Q: The target is ribosome-binding factor A from Candidatus Falkowbacteria, possibly just one domain of it.

Target sequence: MSLRTEQFSKLLKRELGEYFLKEIEFPNGCFATITRINVAPDLKYGEVWLSILPEKFVPVALKTISKRIHGFEKKFFKKSSSKFIPKLIFKLDTGESEAEEVERLIAQIQDESNSIK

Starting nanobody, numbered sequentially along the chain: QVQLVESGGGLVQTGDSLRLSCAASGRTSIIYEMGWFRQAPGKERELVAAIDFDGDSTYYADFAKGRFTISRDNAKNMLYLRMSSLKPEDTAVYYCAAAFSTGPPGLLQLWDYWGQGTQVTVSS

Backbone model:
Amino acid sequence: MSLRTEQFSKLLKRELGEYFLKEIEFPNGCFATITRINVAPDLKYGEVWLSILPEKFVPVALKTISKRIHGFEKKFFKKSSSKFIPKLIFKLDTGESEAEEVERLIAQIQDESNSIK
Amino acid sequence: QVQLVESGGGLVQTGDSLRLSCAASGRTSIIYEMGWFRQAPGKERELVAAIDFDGDSTYYADFAKGRFTISRDNAKNMLYLRMSSLKPEDTAVYYCAAAFSTGPPGLLQLWDYWGQGTQVTVSS
Repeated sequence: MSLRTEQFSKLLKRELGEYFLKEIEFPNGCFATITRINVAPDLKYGEVWLSILPEKFVPVALKTISKRIHGFEKKFFKKSSSKFIPKLIFKLDTGESEAEEVERLIAQIQDESNSIK
Repeated sequence: QVQLVESGGGLVQTGDSLRLSCAASGRTSIIYEMGWFRQAPGKERELVAAIDFDGDSTYYADFAKGRFTISRDNAKNMLYLRMSSLKPEDTAVYYCAAAFSTGPPGLLQLWDYWGQGTQVTVSS
């Protein structure tokens, strides 16, 4: 990832996070946060990864975002000096790779405990 | 992990109708959007139709408008494509796809899970 795309991703994450807090009403009990942003090297598309909890809210939260995102794109373009505004894709960050890591660590700890005996 | 299994393909004649089905299983509660894609030999995979989790939003490719209908039964975890007035150019492998993502229509990277495909062949 180039320095330009890294700096753009940081700006986008800050501005989009602020927009979520101010402009998007998620369902009661739904918590949605941005975990990371990946912007394609050609700057045509940006992937916005989200943590959405509890999981039952995932489809509704994504729909809520999709209904409001044009307002953000309009504001961000007006505020940004960039001539190049990527189209945004919102993806659920499942955390499955992190869960698999934790499961491996638990299994390793159990093996070490058995070895101590 | 979501598994998708298509069915209902086959050989039909020009002007016939056909209904494709897709059964979703596994972690289906996170699915936001489902869709049908098709790929003819030597061509790129292309969106046919898409539908969101509650059915409020549907998309159809221009070639599908007026001929194809996408529908979804969440109680059964089923996706359907009713195709009517079929033409030889509709011949392709048809794929079921599912996403826990939202974004511009037609982007292949939007779709997180794919079925194995079902062949539809329309003869003259």

A: All structures and outcomes here are computed predictions, and none is an experimental measurement.

Q: The first mutant has F53W and G106E. The binder's Phe53, in CDR2, rests on target Pro59, Val60 and Lys63, while Gly106 in CDR3 has no lasting contact. Would these swaps hurt binding?

A: No, they should help, and this becomes the reference. Trp53 covers target Pro59 and Val60 but leaves Lys63, and Glu106 forms a salt bridge with Lys87. Nearby CDR3 contacts also rearrange. Either the larger ring or the new charge pair could be responsible.

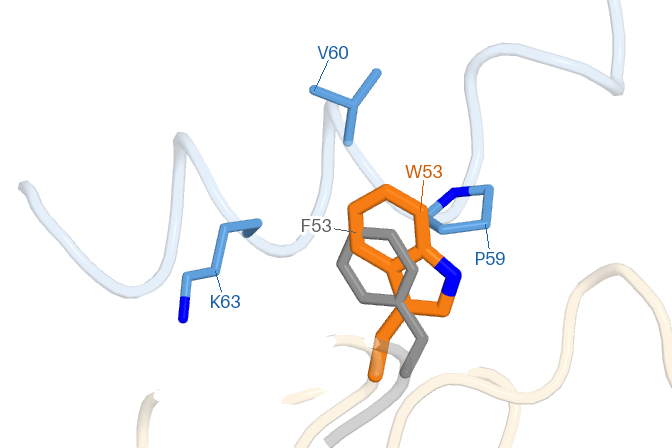
F53W beside target Pro59, Val60 and Lys63, with the old side chain gray, the new one orange and target residues blue. These views use one predicted model apiece and draw its polar contacts as dashes; the discussion ignores those that don't recur across predictions.

Q: Phe100 in CDR3 lies against target Leu92 and Thr94 and makes a backbone hydrogen bond with Leu92. How does F100V stack up against the reference?

A: Behind it in predicted binding. Valine keeps both interactions with target Leu92 but misses Thr94. Its short, branched shape may suit this spot poorly.

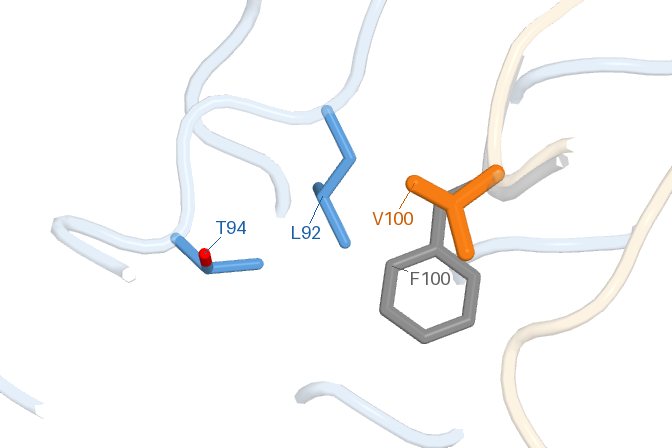
F100V with target Leu92 and Thr94.

Q: Ser57 in CDR2 grazes target Lys63, and Pro104 in CDR3 leans on Lys87. Would binding be better or worse after S57N and P104G?

A: Worse, the prediction says. Asn57 stays marginal, and Gly104 only brushes target Lys87 and Ile89. The binder's Glu106 loses its salt bridge and Thr102 loses packing. Proline may brace the loop, though the swaps aren't separated.

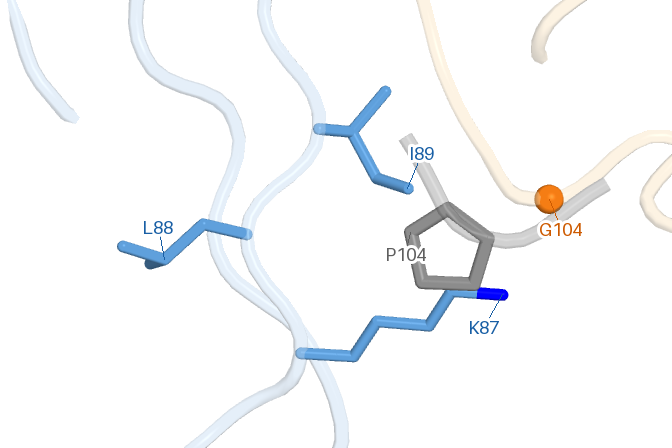
P104G near target Lys87, Leu88 and Ile89.

Q: Asp52 in CDR2 forms a salt bridge with target Lys63. Would D52G hurt?

A: Yes, it's predicted to. Glycine makes no stable contact, and the binder's Leu107 slips off target Lys87. Beyond losing the charge, removing the whole side chain may loosen CDR2.

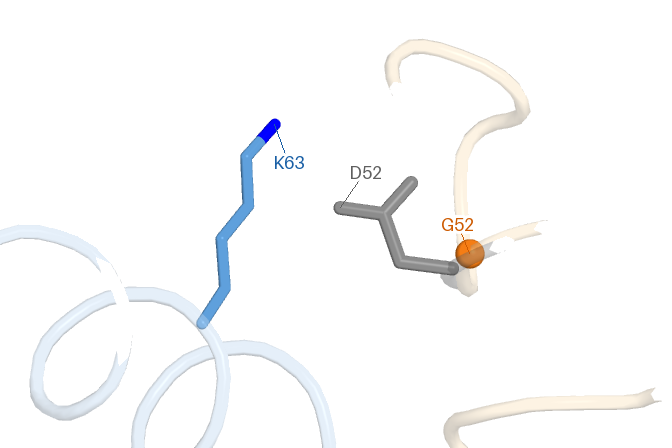
D52G with target Lys63.

Q: Ile30 in CDR1 sits against target Glu55 and Val58. How does I30L compare with the reference?

A: It's predicted to come out ahead, and becomes the reference. Leucine keeps those neighbors and also reaches target Leu92. Branching farther from the backbone probably fits this largely nonpolar patch a different, useful way.

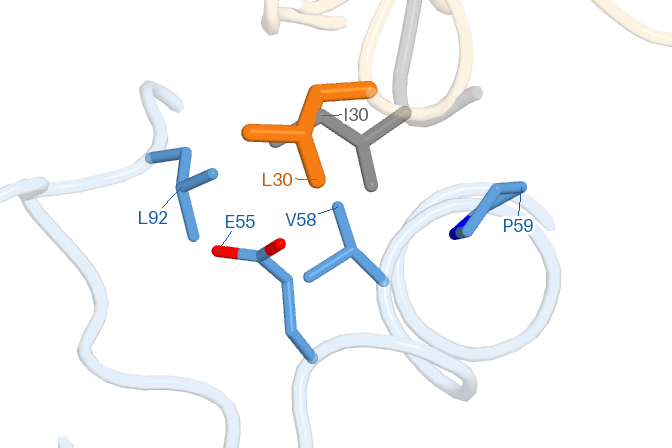
I30L among target Glu55, Val58, Pro59 and Leu92.

Q: In CDR3, Ser101 lies against target Lys91 and Asp112 forms a salt bridge with it. Better or worse after S101A and D112Q?

A: Better, by prediction, so both carry forward. Ala101 still touches target Lys91, while Gln112 merely skims it and Trp49. The binder's Thr102 also stops packing against target Phe90. These contacts don't explain the gain.

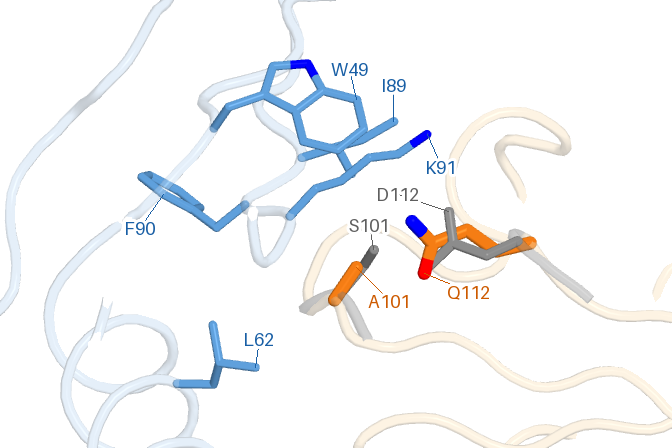
S101A and D112Q near target Trp49, Leu62, Ile89, Phe90 and Lys91.

Q: Arg27 in CDR1 makes a salt bridge with target Glu55, and Leu30 touches Glu55, Val58 and Leu92. Would R27S with L30D hurt?

A: Yes, predicted binding falls sharply, and the binder has no reliable placement on the target. Aspartate would put a negative charge against nonpolar residues and beside target Glu55, a plausible cause.

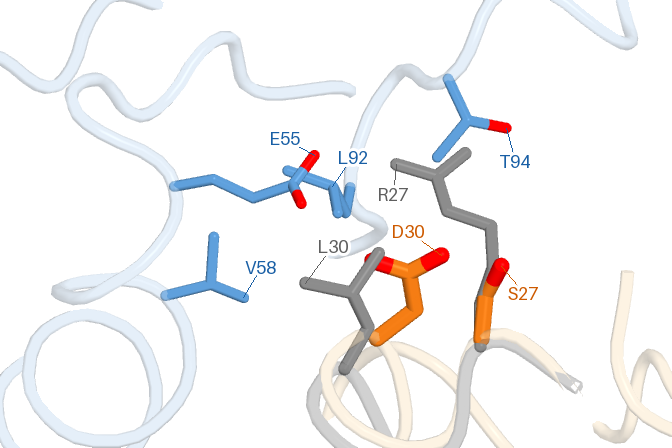
L30D and R27S, laid onto the earlier design's pose, with target Glu55, Val58, Leu92 and Thr94.

Q: Tyr32 in CDR1 covers target Pro59, Leu62 and Lys63. Thr102 in CDR3 touches target Leu62 and Ser66 and bonds to Phe90 backbone to backbone. Where does Y32W with T102S stand?

A: Behind the reference, as modelled. Trp32 keeps the same partners, but the binder's Trp53 comes off target Val60. Ser102 retains only the backbone bond. Crowding by the larger ring or loss of threonine's methyl group could each matter.

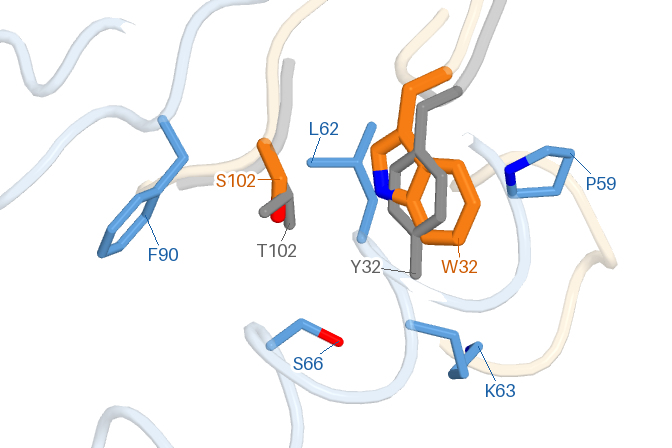
Y32W and T102S with target Pro59, Leu62, Lys63, Ser66 and Phe90.

Q: Would binding be better or worse after R27S alone, given Arg27's salt bridge to target Glu55?

A: Neither, it should be similar. Serine has no persistent contact, so that bridge looks dispensable. This points to L30D as the main trouble in the earlier pair.

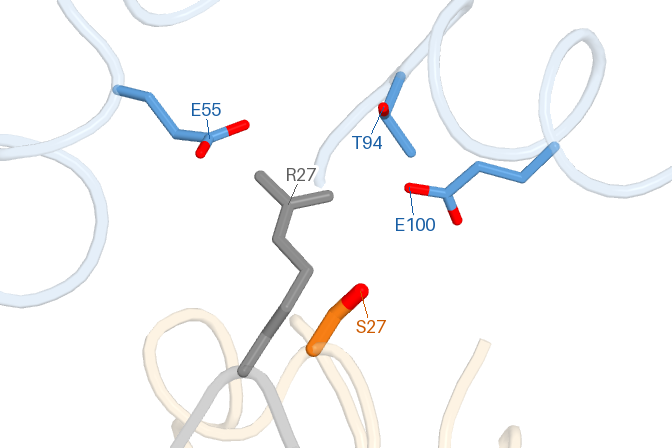
R27S near target Glu55, Thr94 and Glu100.

Q: Leu30 contacts target Glu55, Val58 and Leu92, and Leu107 in CDR3 contacts Lys87 and Ile89. Would L30I with L107F hurt?

A: No, likely no real effect. Ile30 loses target Leu92, and Phe107 trades Ile89 for Tyr45. Since leucine at 30 was favored earlier, the new ring may compensate, but that isn't isolated.

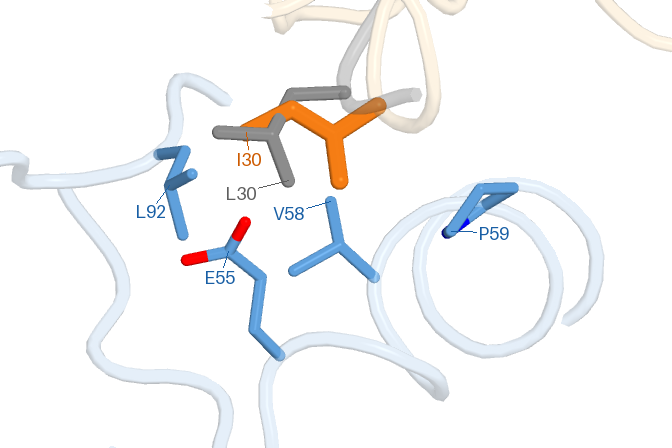
L30I with target Glu55, Val58, Pro59 and Leu92.

Q: Ser29 in CDR1 just brushes target Pro59, as Gln112 does Trp49 and Lys91. How does the S29Y, Q112D mutant stack up?

A: Roughly level in predicted binding. Tyr29 hydrogen-bonds to target Glu55, and Asp112 restores the bridge to Lys91. Such polar contacts may gain little over interacting with water.

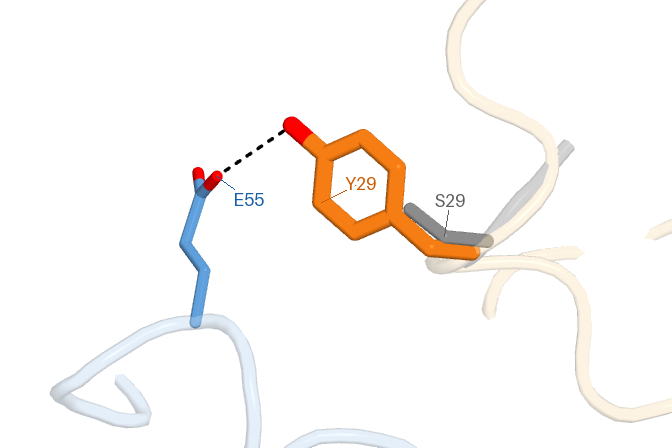
S29Y with target Glu55.

Q: Asp56 in CDR2 forms a salt bridge with target Lys63. Better or worse after D56T?

A: It's expected to be similar. Threonine hydrogen-bonds to that lysine instead, and the binder's Asp52 and Asp54 probably supply enough charge.

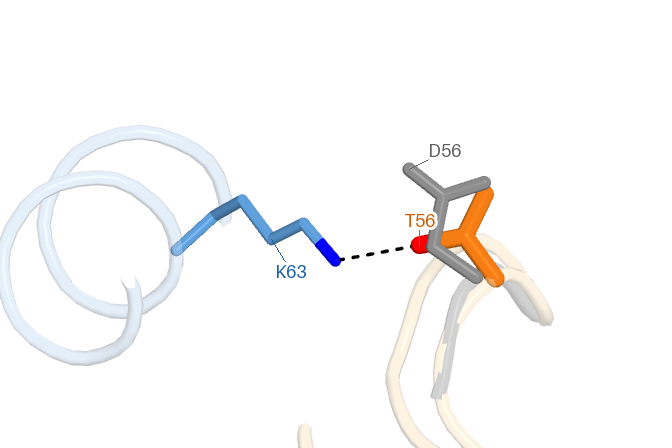
D56T with target Lys63, the old binder laid onto the new pose.

Q: Gly103 in CDR3 has only glancing contact with target Leu88 and Ile89. Would G103P hurt?

A: Yes, the predicted loss is large. The binder shifts, and Pro103 holds no contact. Its Phe100 gives up the backbone bond with target Leu92 and moves toward Val58 and Leu62. The loop probably needs a backbone shape or close fit that glycine allows.

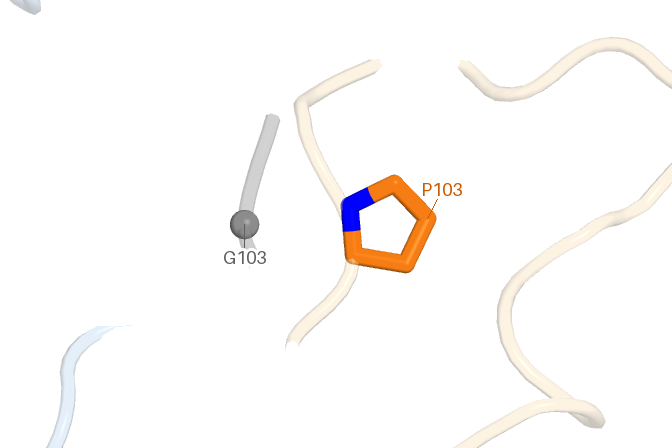
G103P, the old binder laid onto the new pose, with no target residue near enough to draw.

Q: Leu30 rests on target Glu55, Val58 and Leu92, and Glu106 pairs with Lys87. How does L30F with E106Q compare?

A: About level, the prediction says. Phe30 keeps the same partners, so the patch seems to accept a ring. Gln106 loses its bridge, as does the binder's Arg27, while Asp56 and Thr102 gain packing. Neither bridge appears essential here.

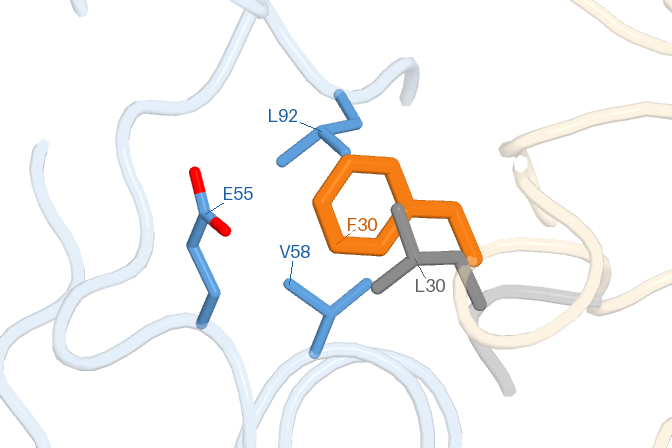
L30F with target Glu55, Val58 and Leu92.

Q: Phe100 lies on target Leu92 and Thr94, and Gly103 skims Leu88 and Ile89. Better or worse after F100M and G103I?

A: Far worse, as computed. Met100 holds target Leu92 but loses Thr94, and Ile103 hardly reaches Ile89. The binder's Thr102 and Pro104 gain contacts, while Leu107 and Gln109 lose some. Given G103P, replacing glycine is the likelier cause, though methionine may contribute.

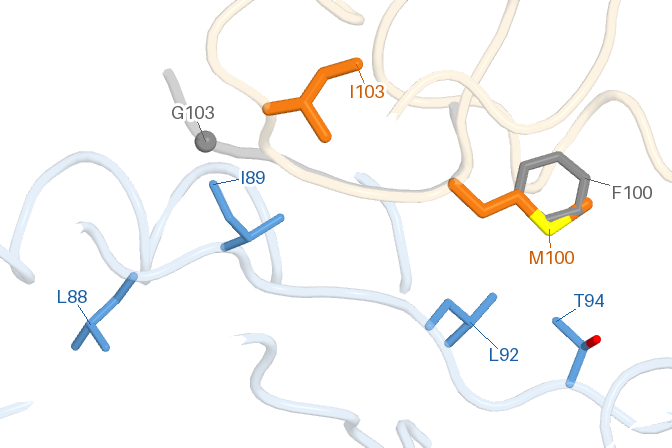
F100M and G103I with target Leu88, Ile89, Leu92 and Thr94.

Q: With Asp56 bridging to target Lys63 and Phe100 against Leu92 and Thr94, would D56T plus F100L hurt?

A: No, little change is predicted. Thr56 again hydrogen-bonds to the lysine, and Leu100 keeps only its backbone bond. The binder's Arg27 gains a bridge to target Glu96, which may compensate. Lost packing alone therefore doesn't readily explain valine's setback.

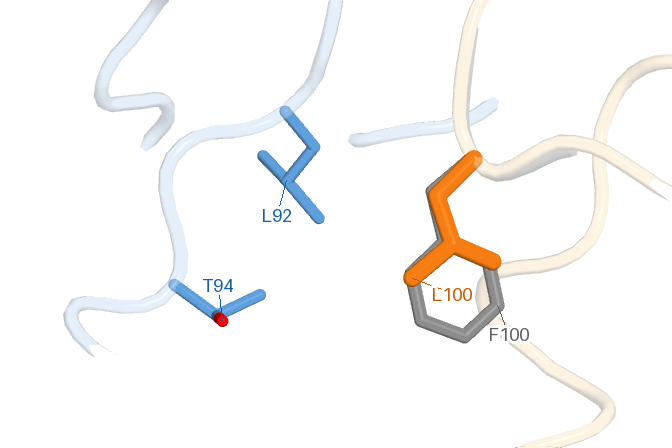
F100L with target Leu92 and Thr94.

Q: Arg27 pairs with target Glu55, and Asp52 with Lys63. How does R27K with D52N stack up?

A: Roughly level, as modelled. Lys27 switches to target Glu96, and Asn52 only grazes Lys63. Set beside D52G, this suggests that having a side chain at 52 matters more than its charge.

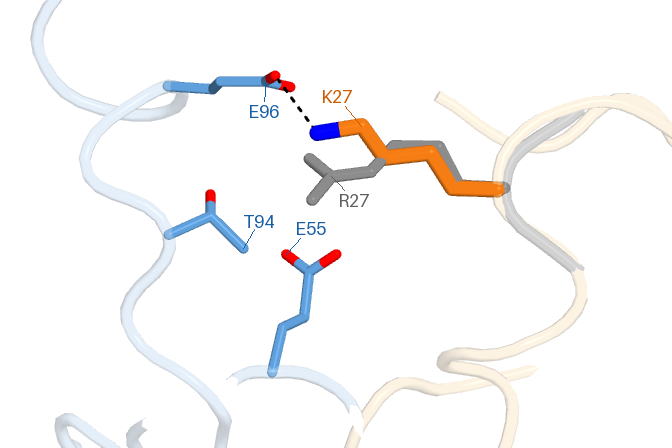
R27K with target Glu55, Thr94 and Glu96.

Q: Thr102 touches target Leu62 and Ser66 and has its backbone bond to Phe90. Better or worse after T102L?

A: Neither, by prediction. Leucine keeps all that and adds packing against target Ile65 and Phe90. There seems to be room, but filling it brings no clear benefit.

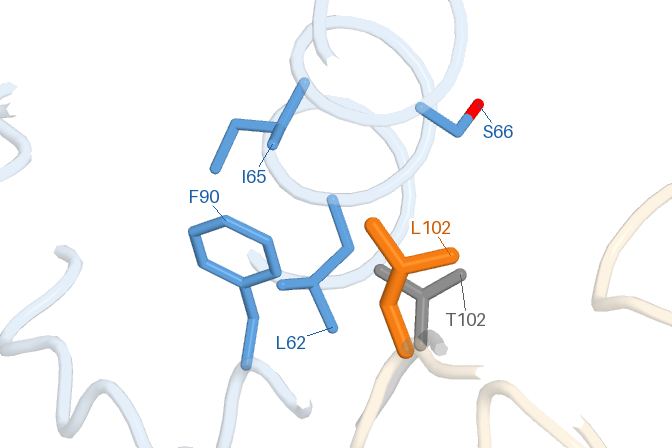
T102L with target Leu62, Ile65, Ser66 and Phe90.

Q: Which design is best overall?

A: The one carrying I30L, F53W, S101A, G106E and D112Q. Its interface is confidently modelled, and its predicted binding is far better than at the start.

Its sequence: QVQLVESGGGLVQTGDSLRLSCAASGRTSLIYEMGWFRQAPGKERELVAAIDWDGDSTYYADFAKGRFTISRDNAKNMLYLRMSSLKPEDTAVYYCAAAFATGPPELLQLWQYWGQGTQVTVSS

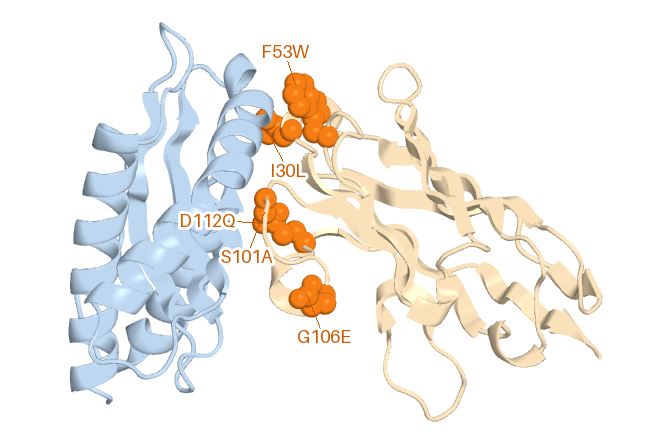
The whole final complex, target pale blue and binder pale orange, with side chains changed from the start as orange spheres.

Q: What does this target want from a binder?

A: The predictions favor nonpolar cover for its helical surface: leucine at binder position 30, or possibly phenylalanine, against target Val58 and Leu92, with Tyr32 and Trp53 around target Pro59. They also favor a CDR3 lying along the target's strand, with backbone bonds from Phe100 and Thr102 to target Leu92 and Phe90. Leucine appears tolerated at either binder position. Gly103 and probably Pro104 support that loop, while the binder's Ala101, Leu107, Gln109 and Leu110 line the strand.

Acidic binder residues at 52, 54, 56 and 106 complement target Lys63 and Lys87, though the individual salt bridges that were altered look largely replaceable. The predictions argue against valine at binder position 100 and glycine at 52, and most strongly against aspartate at 30 or giving up Gly103.